Mutational analysis of a nanobody against a peptidoglycan recognition protein

The target is a peptidoglycan recognition protein family protein from Bacillota, possibly a single domain of it.

Target sequence: MKHIYSNHIKGNKITAPKPSIQGVVIHNDYGSMTPSQYLPWLYARENNGTHVNGWASVYVNRNEVLWYHPTDYVEWHCGNQWANANLIGFEVCESYPGRISDKLFLENEEATLKVAADVMKSYGLPVNRNTVRLHNEFFGTSCPHRS

Starting nanobody, numbered sequentially along the chain: QVQLVESGGGLVQAGGSLRLSCAVSGRIRGPYTAGWFRQAPGKEREFVATIISISGSTLYADSVKGRFTISRDTAKNMVFLQMNSLKIEDTALYYCAVAKPDYTDEPHSPEEYDYWGQGTQVTVSS

Computed backbone of the complex, before any changes:
């Protein structure tokens, strides 16, 4: 597993510390980028100010983990303010339908869940339905995708 | 209230080995970066090795690469430095350090580290 750390980690603290860390939210990115491709894209958004439209802390596929944003600071990974402040956002990369095989996407999803579990363990959190959440739980939005 | 306690230092002959340990206590929650630094008398503190807790990714100073190995035990909150083929120039006070937030892109820089131990002396004799 290749791990990629953002060069902007010091500047990524543009928000406040999370008031609590109660779990994670797993998002499908509906895109085709790998974590390594995300890094220059996210950096470009920081440079032009569009990063304020949202980001997650961690981006994962079967081969790579991008650690973009500190997990202990508020992030804008979804439209629910409580979830942004209290849950860590993880993006399952390459979730756009039909771009990769179902097997490869399931590997991306499994890798994301393993990384999320490791982060939760480092915070002393149990892994259960209260601590591992899906994005659609917070908006009532869902797209039937591979997961 | 984070405390770092180094152990395992001592006197060793050139070519010998030592294993340093760093116990990380207190309330470090979440991913962290741990490192070993050293300072010889009359010299500035220098980077030795670093490890990122969540991934196990490592970086070494050129002067120790191939001889020293940093490792961790996440269950015990321990960080280790295995030092093999020790040289007289490895004589120094060795410090364990921890950085928060989750990672740093400058793990060789002491300014990136928030918590420091008191150090353990390593003395290499000929």
């Amino acid at each position: 597993m290749k791990h990629i750390y953002s060069n902007h980690i010091k500047g990524n603290k543009i928000t406040a510390p999370k008031p609590s860390i109660q779990g994670v939210v797993i998002h499908n990115d509906y895109g085709s980028m790998t974590p390594s491709q995300y890094l220059p894209w996210l950096y470009a958004r920081e440079n032009n100010g569009t990063h304020v439209n949202g980001w997650a802390s961690v981006y994962v596929n079967r081969n790579e983990v991008l650690w973009y944003h500190p997990t202990d600071y508020v992030e804008w990974h979804c439209g629910n303010q409580w979830a942004n402040a209290n849950l860590i956002g993880f993006e399952v990369c390459e979730s756009y339908p039909g771009r990769i095989s179902d097997k490869l996407f399931l590997e991306n999803e499994e890798a994301t869940l393993k990384v999320a579990a490791d982060v939760m363990k480092s915070y002393g959190l149990p892994v259960n339905r209260n601590t591992v959440r899906l994005h659609n739980e917070f908006f009532g939005t869902s797209c039937p995708h591979r997961s | 209230q984070v405390q770092l306690v180094e152990s395992g230092g001592g006197l060793v002959q050139a070519g010998g080995s030592l294993r340093l340990s760093c116990a990380v206590s207190g309330r470090i929650r979440g991913p962290y970066t741990a490192g070993w630094f050293r300072q010889a008398p009359g010299k500035e503190r220098e980077f030795v090795a670093t490890i990122i807790s969540i991934s196990g990714s490592t970086l070494y100073a050129d002067s120790v690469k191939g001889r020293f190995t940093i490792s961790r035990d996440t269950a015990k909150n321990m960080v280790f430095l295995q030092m093999n083929s020790l040289k007289i120039e490895d004589t120094a006070l060795y410090y364990c350090a921890v950085a928060k937030p989750d990672y740093t892109d400058e793990p060789h820089s002491p300014e990136e580290y928030d918590y420091w131990g008191q150090g353990t002396q390593v003395t290499v004799s000929s």

All structures and binding outcomes described here are computational predictions, not measurements.

The first mutant changes the nanobody's isoleucine 54 to arginine and lysine 100 to threonine. Ile54, in CDR2, packs against the target's Trp67, Asp118 and Val119, while Lys100, in CDR3, only grazes the target's Asp72. Predicted affinity is lower, and the starting design is kept. No reliable pose emerges. A charged arginine may suit the largely hydrophobic patch poorly, but the two mutations cannot be judged separately.

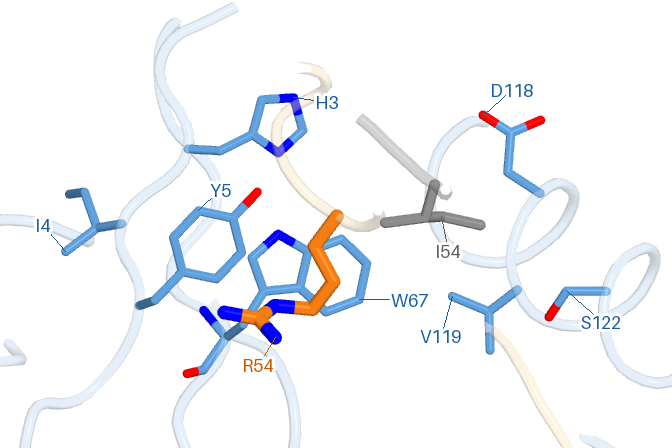
Isoleucine 54 to arginine, overlaid on the earlier pose near the target's Trp67, Asp118 and Val119, with the old side chain gray, the new one orange and target residues blue. Only one of the repeated predictions is pictured each time, with dashes for its possible hydrogen bonds; the text counts only contacts that most of the models share.

Proline 101 to tyrosine alters a CDR3 residue that rests against the target's Pro70. This mutant is a poorer predicted binder than the starting design. Its placement on the target is uncertain, possibly because tyrosine is much bulkier than proline and does not restrain the backbone as proline does.

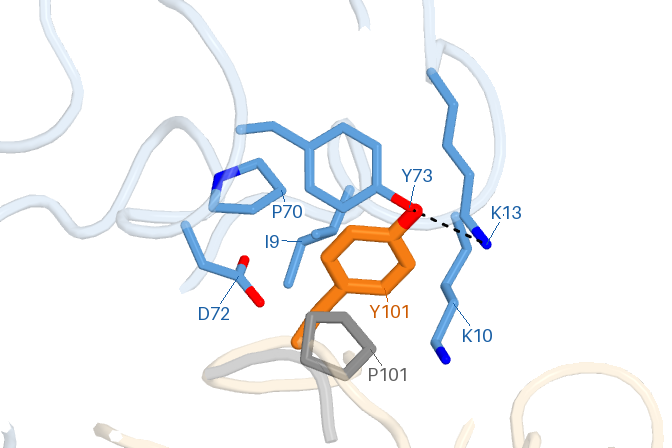
Proline 101 to tyrosine, with the target's Ile9, Lys13, Pro70 and Asp72.

In CDR1, glycine 30 to glutamate adds a side chain to a residue whose backbone hydrogen-bonds to that of the target's Ser122. The mutation is predicted to be deleterious, and no dependable complex is obtained. Such a close approach of two backbones may need the small size or conformational freedom of glycine.

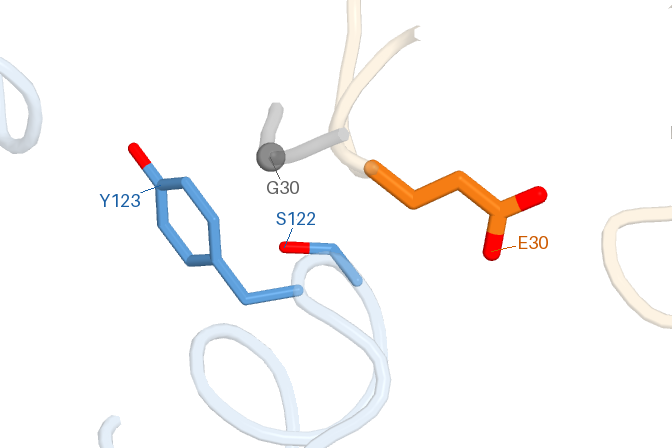
Glycine 30 to glutamate, overlaid on the earlier pose beside the target's Ser122 and Tyr123.

The neighboring mutation, arginine 29 to alanine, shortens a side chain that packs on the target's Tyr123, at a position that also hydrogen-bonds to that residue's backbone. It is expected to reduce affinity. The pose becomes uncertain, plausibly because alanine is too short to lie along the tyrosine.

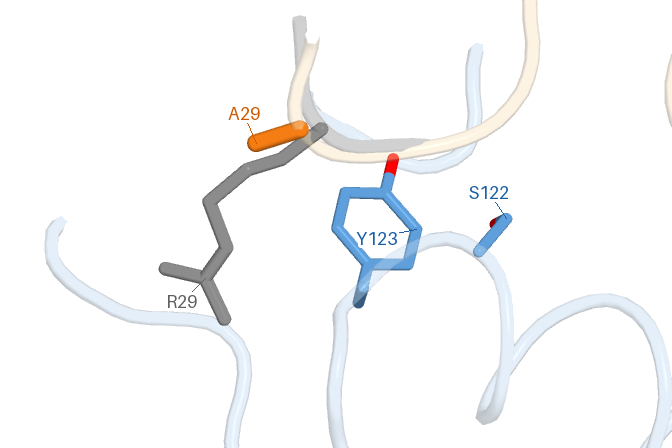
Arginine 29 to alanine, with the target's Ser122 and Tyr123.

Tyrosine 103 to asparagine replaces a CDR3 ring that contacts the target's Tyr5, Ser6, Ile9 and Trp67. The change is predicted to destabilize the complex, and the mutant has no well-defined binding mode. A small polar amide probably cannot cover the same aromatic and aliphatic surface.

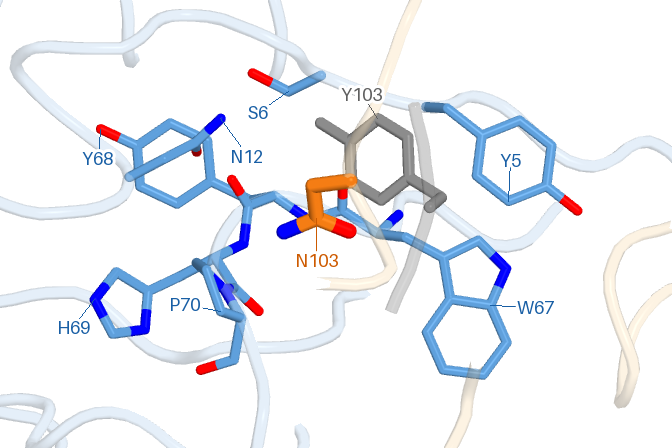
Tyrosine 103 to asparagine, with the target's Tyr5, Ser6 and Trp67.

Glycine 30 to arginine is combined with serine 57 to aspartate. Gly30 makes the backbone hydrogen bond to the target's Ser122, and Ser57, in CDR2, brushes the target's His3 and Tyr5. Predicted affinity is lower, so the starting design remains the best so far. The mutant cannot be placed reliably. This agrees with a preference for glycine at position 30, although the aspartate may also contribute.

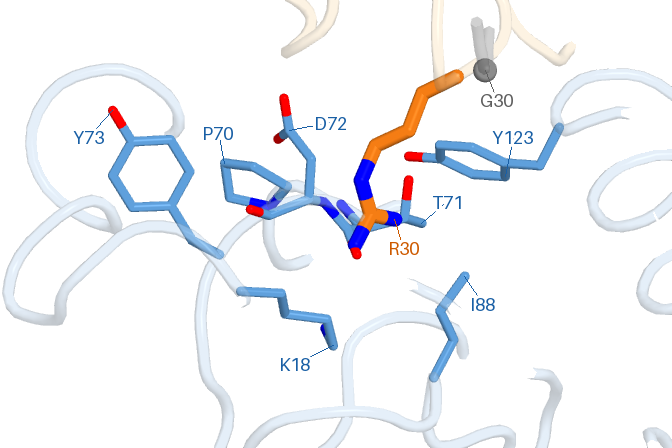
Glycine 30 to arginine, overlaid on the earlier pose, with the target's Thr71, Asp72 and Tyr123.

Another mutant carries two CDR3 mutations, aspartate 102 to glutamate and histidine 108 to leucine. Asp102 packs on the target's Thr71 and hydrogen-bonds to its side chain and backbone, but lies near the like charge of the target's Asp72. His108 has no consistent contact. The mutant is a better predicted binder and becomes the best design so far, with both mutations carried forward. Glu102 only lightly touches the target's Ile9 and Lys13, Leu108 has no stable partner, and the nanobody's Asp105 leaves the target's Asn7. Relief of charge repulsion may help, but the contacts do not clearly explain the gain or assign it to either mutation.

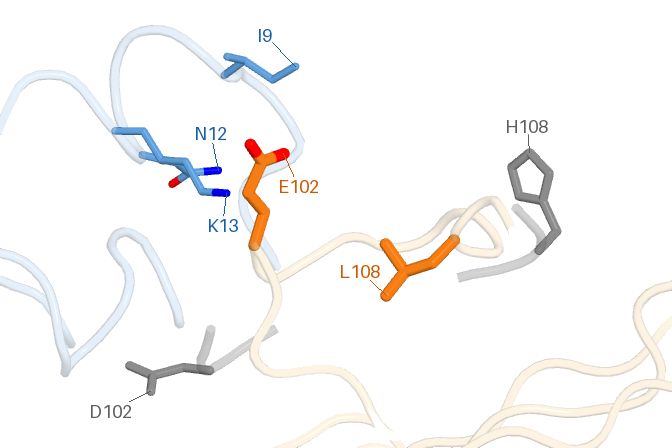
Aspartate 102 to glutamate and histidine 108 to leucine, with the old binder overlaid on the new pose near the target's Ile9, Asn12 and Lys13.

Proline 101 to tyrosine is tested again in this background, where the proline makes no persistent contact with the target. Predicted affinity is much lower, and no trustworthy pose is found. Since there is no steady contact to lose, the cost more likely reflects altered loop shape or the bulk of tyrosine.

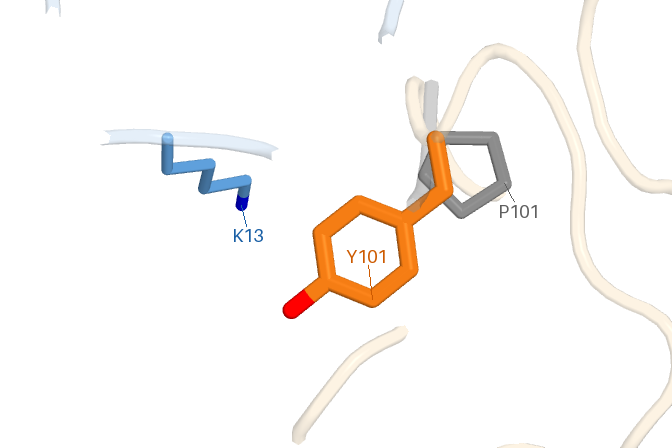
Proline 101 to tyrosine, overlaid on the earlier pose near the target's Lys13.

Serine 57 to tyrosine enlarges a residue that now packs on the target's Tyr5 and hydrogen-bonds to it. The mutation is predicted to be strongly deleterious and is not retained. The binding mode is left unresolved, perhaps because there is too little room for a second ring beside the target's own.

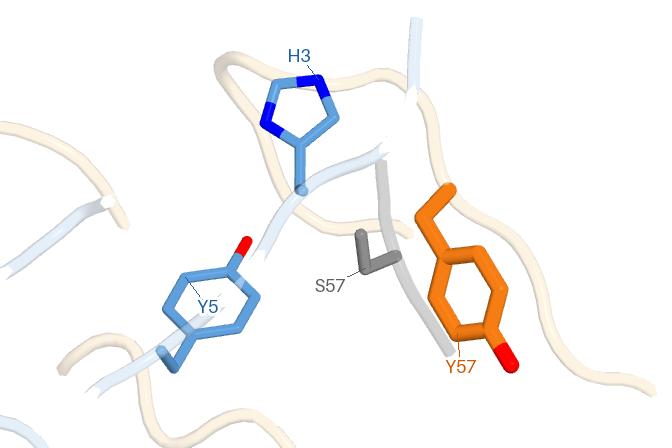
Serine 57 to tyrosine, with the target's His3 and Tyr5.

Isoleucine 52 to glycine removes a CDR2 side chain that also packs on the target's Tyr5. It is expected to enhance affinity greatly, and this mutant becomes the best design so far. Gly52 has no steady contact, the nanobody's Ser55 and Ser57 lose their hydrogen bonds to Tyr5, and Ser57 no longer packs there. In exchange, the nanobody's Glu102 packs on Tyr5 and hydrogen-bonds to it, and its Pro101 meets the target's Ile9. Removing the isoleucine apparently makes room for CDR3 to take over this tyrosine from CDR2.

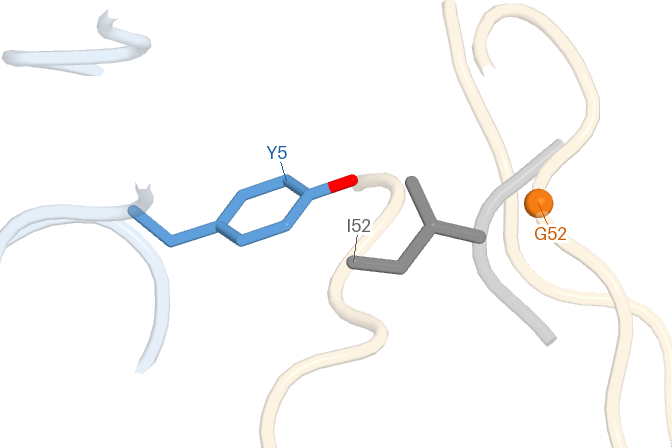
Isoleucine 52 to glycine, with the target's Tyr5.

With Gly52 in place, isoleucine 28 to alanine is paired with threonine 104 to arginine. Ile28, in CDR1, makes marginal contact with the target's Ser122, and Thr104, in CDR3, hydrogen-bonds to the target's Tyr5. The result is a far poorer predicted binder. Ala28 has no stable contact, and Arg104 packs on Tyr5 without the hydrogen bond. The nanobody gains contacts with the target's Pro70, Val119 and Lys121, but its Arg29 loses the hydrogen bond to Tyr123, its Asp105 leaves Tyr5 and its Leu108 leaves the target's Lys10. The pattern suggests a shifted interface, for which either mutation could be responsible.

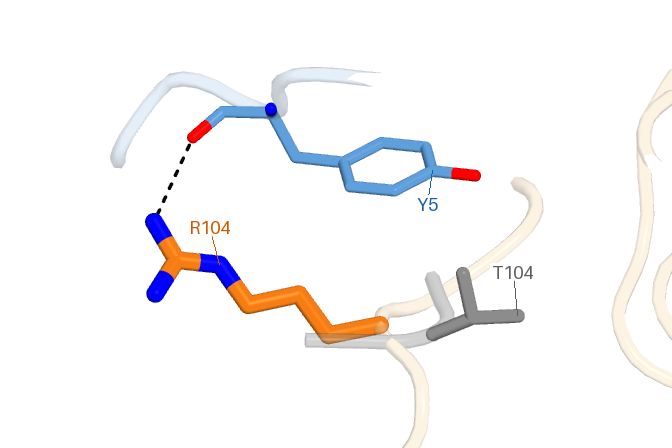
Threonine 104 to arginine, with the target's Tyr5.

Arginine 29 to tyrosine and tyrosine 103 to threonine are introduced together. Arg29 packs on the target's Tyr123 and hydrogen-bonds to its backbone, while Tyr103 now lies against the target's Tyr5 and Lys10. The pair is predicted to destabilize the complex relative to the best design so far. Both new residues keep the same packing partners, but the hydrogen bond at position 29 disappears. The smaller threonine may cover less surface, although neither mutation is isolated here.

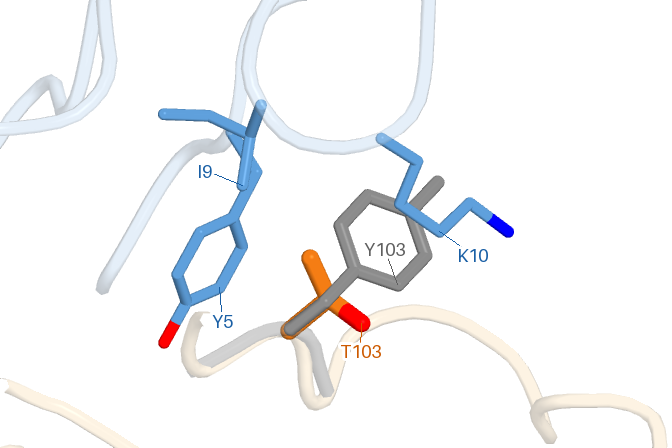
Tyrosine 103 to threonine, with the target's Tyr5, Ile9 and Lys10.

Leucine 108 to asparagine affects a residue that, in the best design so far, packs against the target's Lys10. A large reduction in affinity is expected. Asn108 makes no lasting contact, the nanobody's Tyr103 and Thr104 release the target's Tyr5, and its Ile54 leaves the target's Val119. A new salt bridge from the nanobody's Lys100 to the target's Asp72, and packing of its Pro31 on Val119, do not compensate. Leucine probably steadies CDR3 by resting on the hydrocarbon stem of the lysine, a role to which a polar amide is less suited.

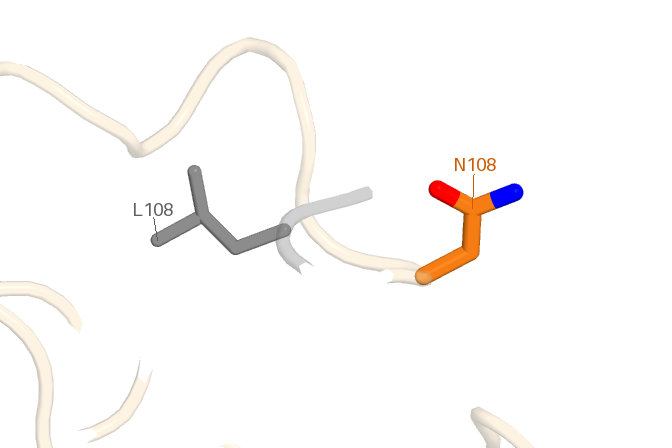
Leucine 108 to asparagine, with the old binder overlaid on the new pose and no target residue near enough to be drawn.

Arginine 29 to lysine returns to the residue that packs on and hydrogen-bonds to the target's Tyr123. The mutation is predicted to be essentially neutral, and the arginine is kept. Lys29 preserves the packing without the hydrogen bond. Taken with the alanine result, this suggests that a long side chain against the tyrosine matters more than the bond does.

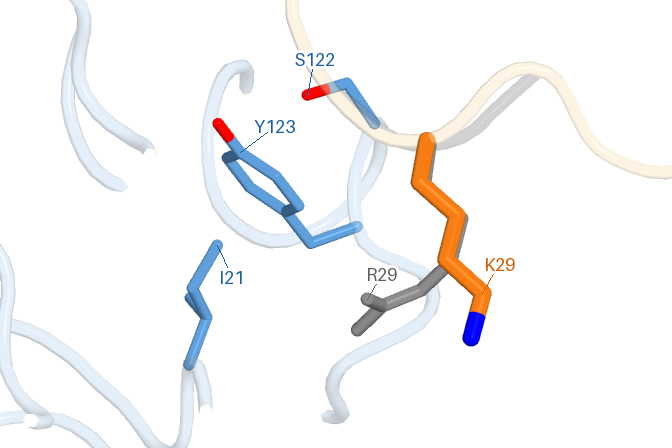
Arginine 29 to lysine, with the target's Ile21, Ser122 and Tyr123.

Isoleucine 54 to leucine is combined with leucine 108 to phenylalanine. Ile54 sits against the target's Trp67, Asp118 and Val119, and Leu108 against its Lys10. Predicted affinity is far lower, with no convincing pose. Both replacements are hydrophobic, so shape appears to matter at one site at least, though it is unclear which.

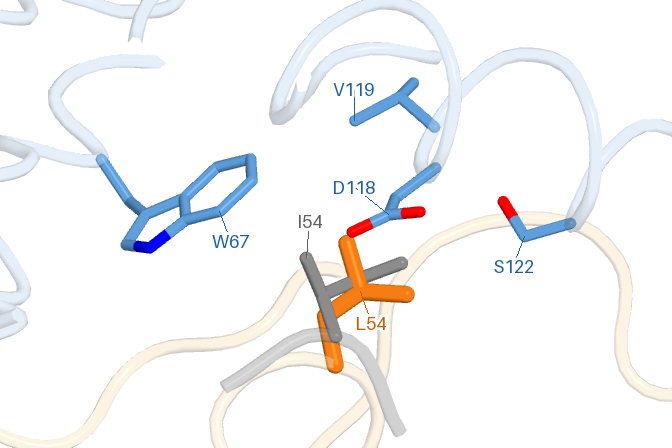
Isoleucine 54 to leucine, with the target's Trp67, Asp118, Val119 and Ser122.

Serine 55 to glutamine accompanies glutamate 102 to leucine. Ser55 packs on the target's His3, and Glu102 packs on and hydrogen-bonds to the target's Tyr5. Together they are predicted to be highly deleterious. Gln55 keeps the His3 contact and adds a hydrogen bond, and the nanobody's Ser57 also reaches His3, but Leu102 moves from Tyr5 to the target's Trp67. Losing the polar link to Tyr5 is a plausible cause, though the glutamine cannot be excluded.

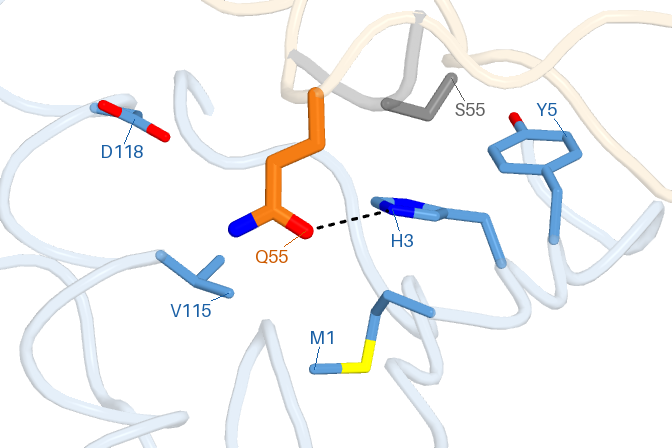
Serine 55 to glutamine, with the target's His3, Tyr5 and Asp118.

The best design overall carries isoleucine 52 to glycine, aspartate 102 to glutamate and histidine 108 to leucine. It is a far better predicted binder than the starting nanobody, and its interface is modelled with confidence.

Final sequence: QVQLVESGGGLVQAGGSLRLSCAVSGRIRGPYTAGWFRQAPGKEREFVATIGSISGSTLYADSVKGRFTISRDTAKNMVFLQMNSLKIEDTALYYCAVAKPEYTDEPLSPEEYDYWGQGTQVTVSS

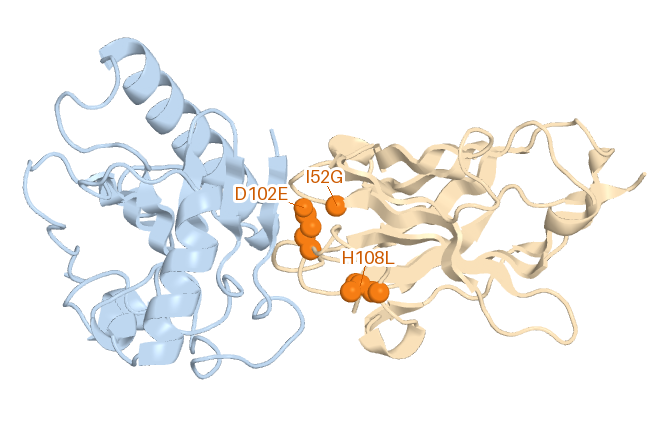
The final complex, with the target pale blue, the nanobody pale orange and the side chains that differ from the start as orange spheres.

The predictions favor a binder that surrounds the target's Tyr5 with CDR3, using hydrogen-bonding side chains at positions 102 and 104 and packing from Tyr103 and Asp105. Glycine at position 52 appears to allow this arrangement. The target's Lys10 is best served by leucine at position 108, and it also forms salt bridges with the nanobody's Glu106 and Glu112, which were not varied. Elsewhere, the predictions favor isoleucine at position 54 against the target's Trp67 and Val119, glycine at position 30 beside its Ser122, and arginine or lysine at position 29 along its Tyr123. Proline is preferred to tyrosine at position 101, near the target's Ile9.

The changes to avoid are added bulk at binder positions 30 and 57, a short side chain at 29, and a small polar residue at 103 or 108. The evidence for positions 54, 102 and 104 comes from paired mutations and is less certain. Throughout, new contacts elsewhere are not predicted to make up for a loosened hold on the target's Tyr5 and Lys10.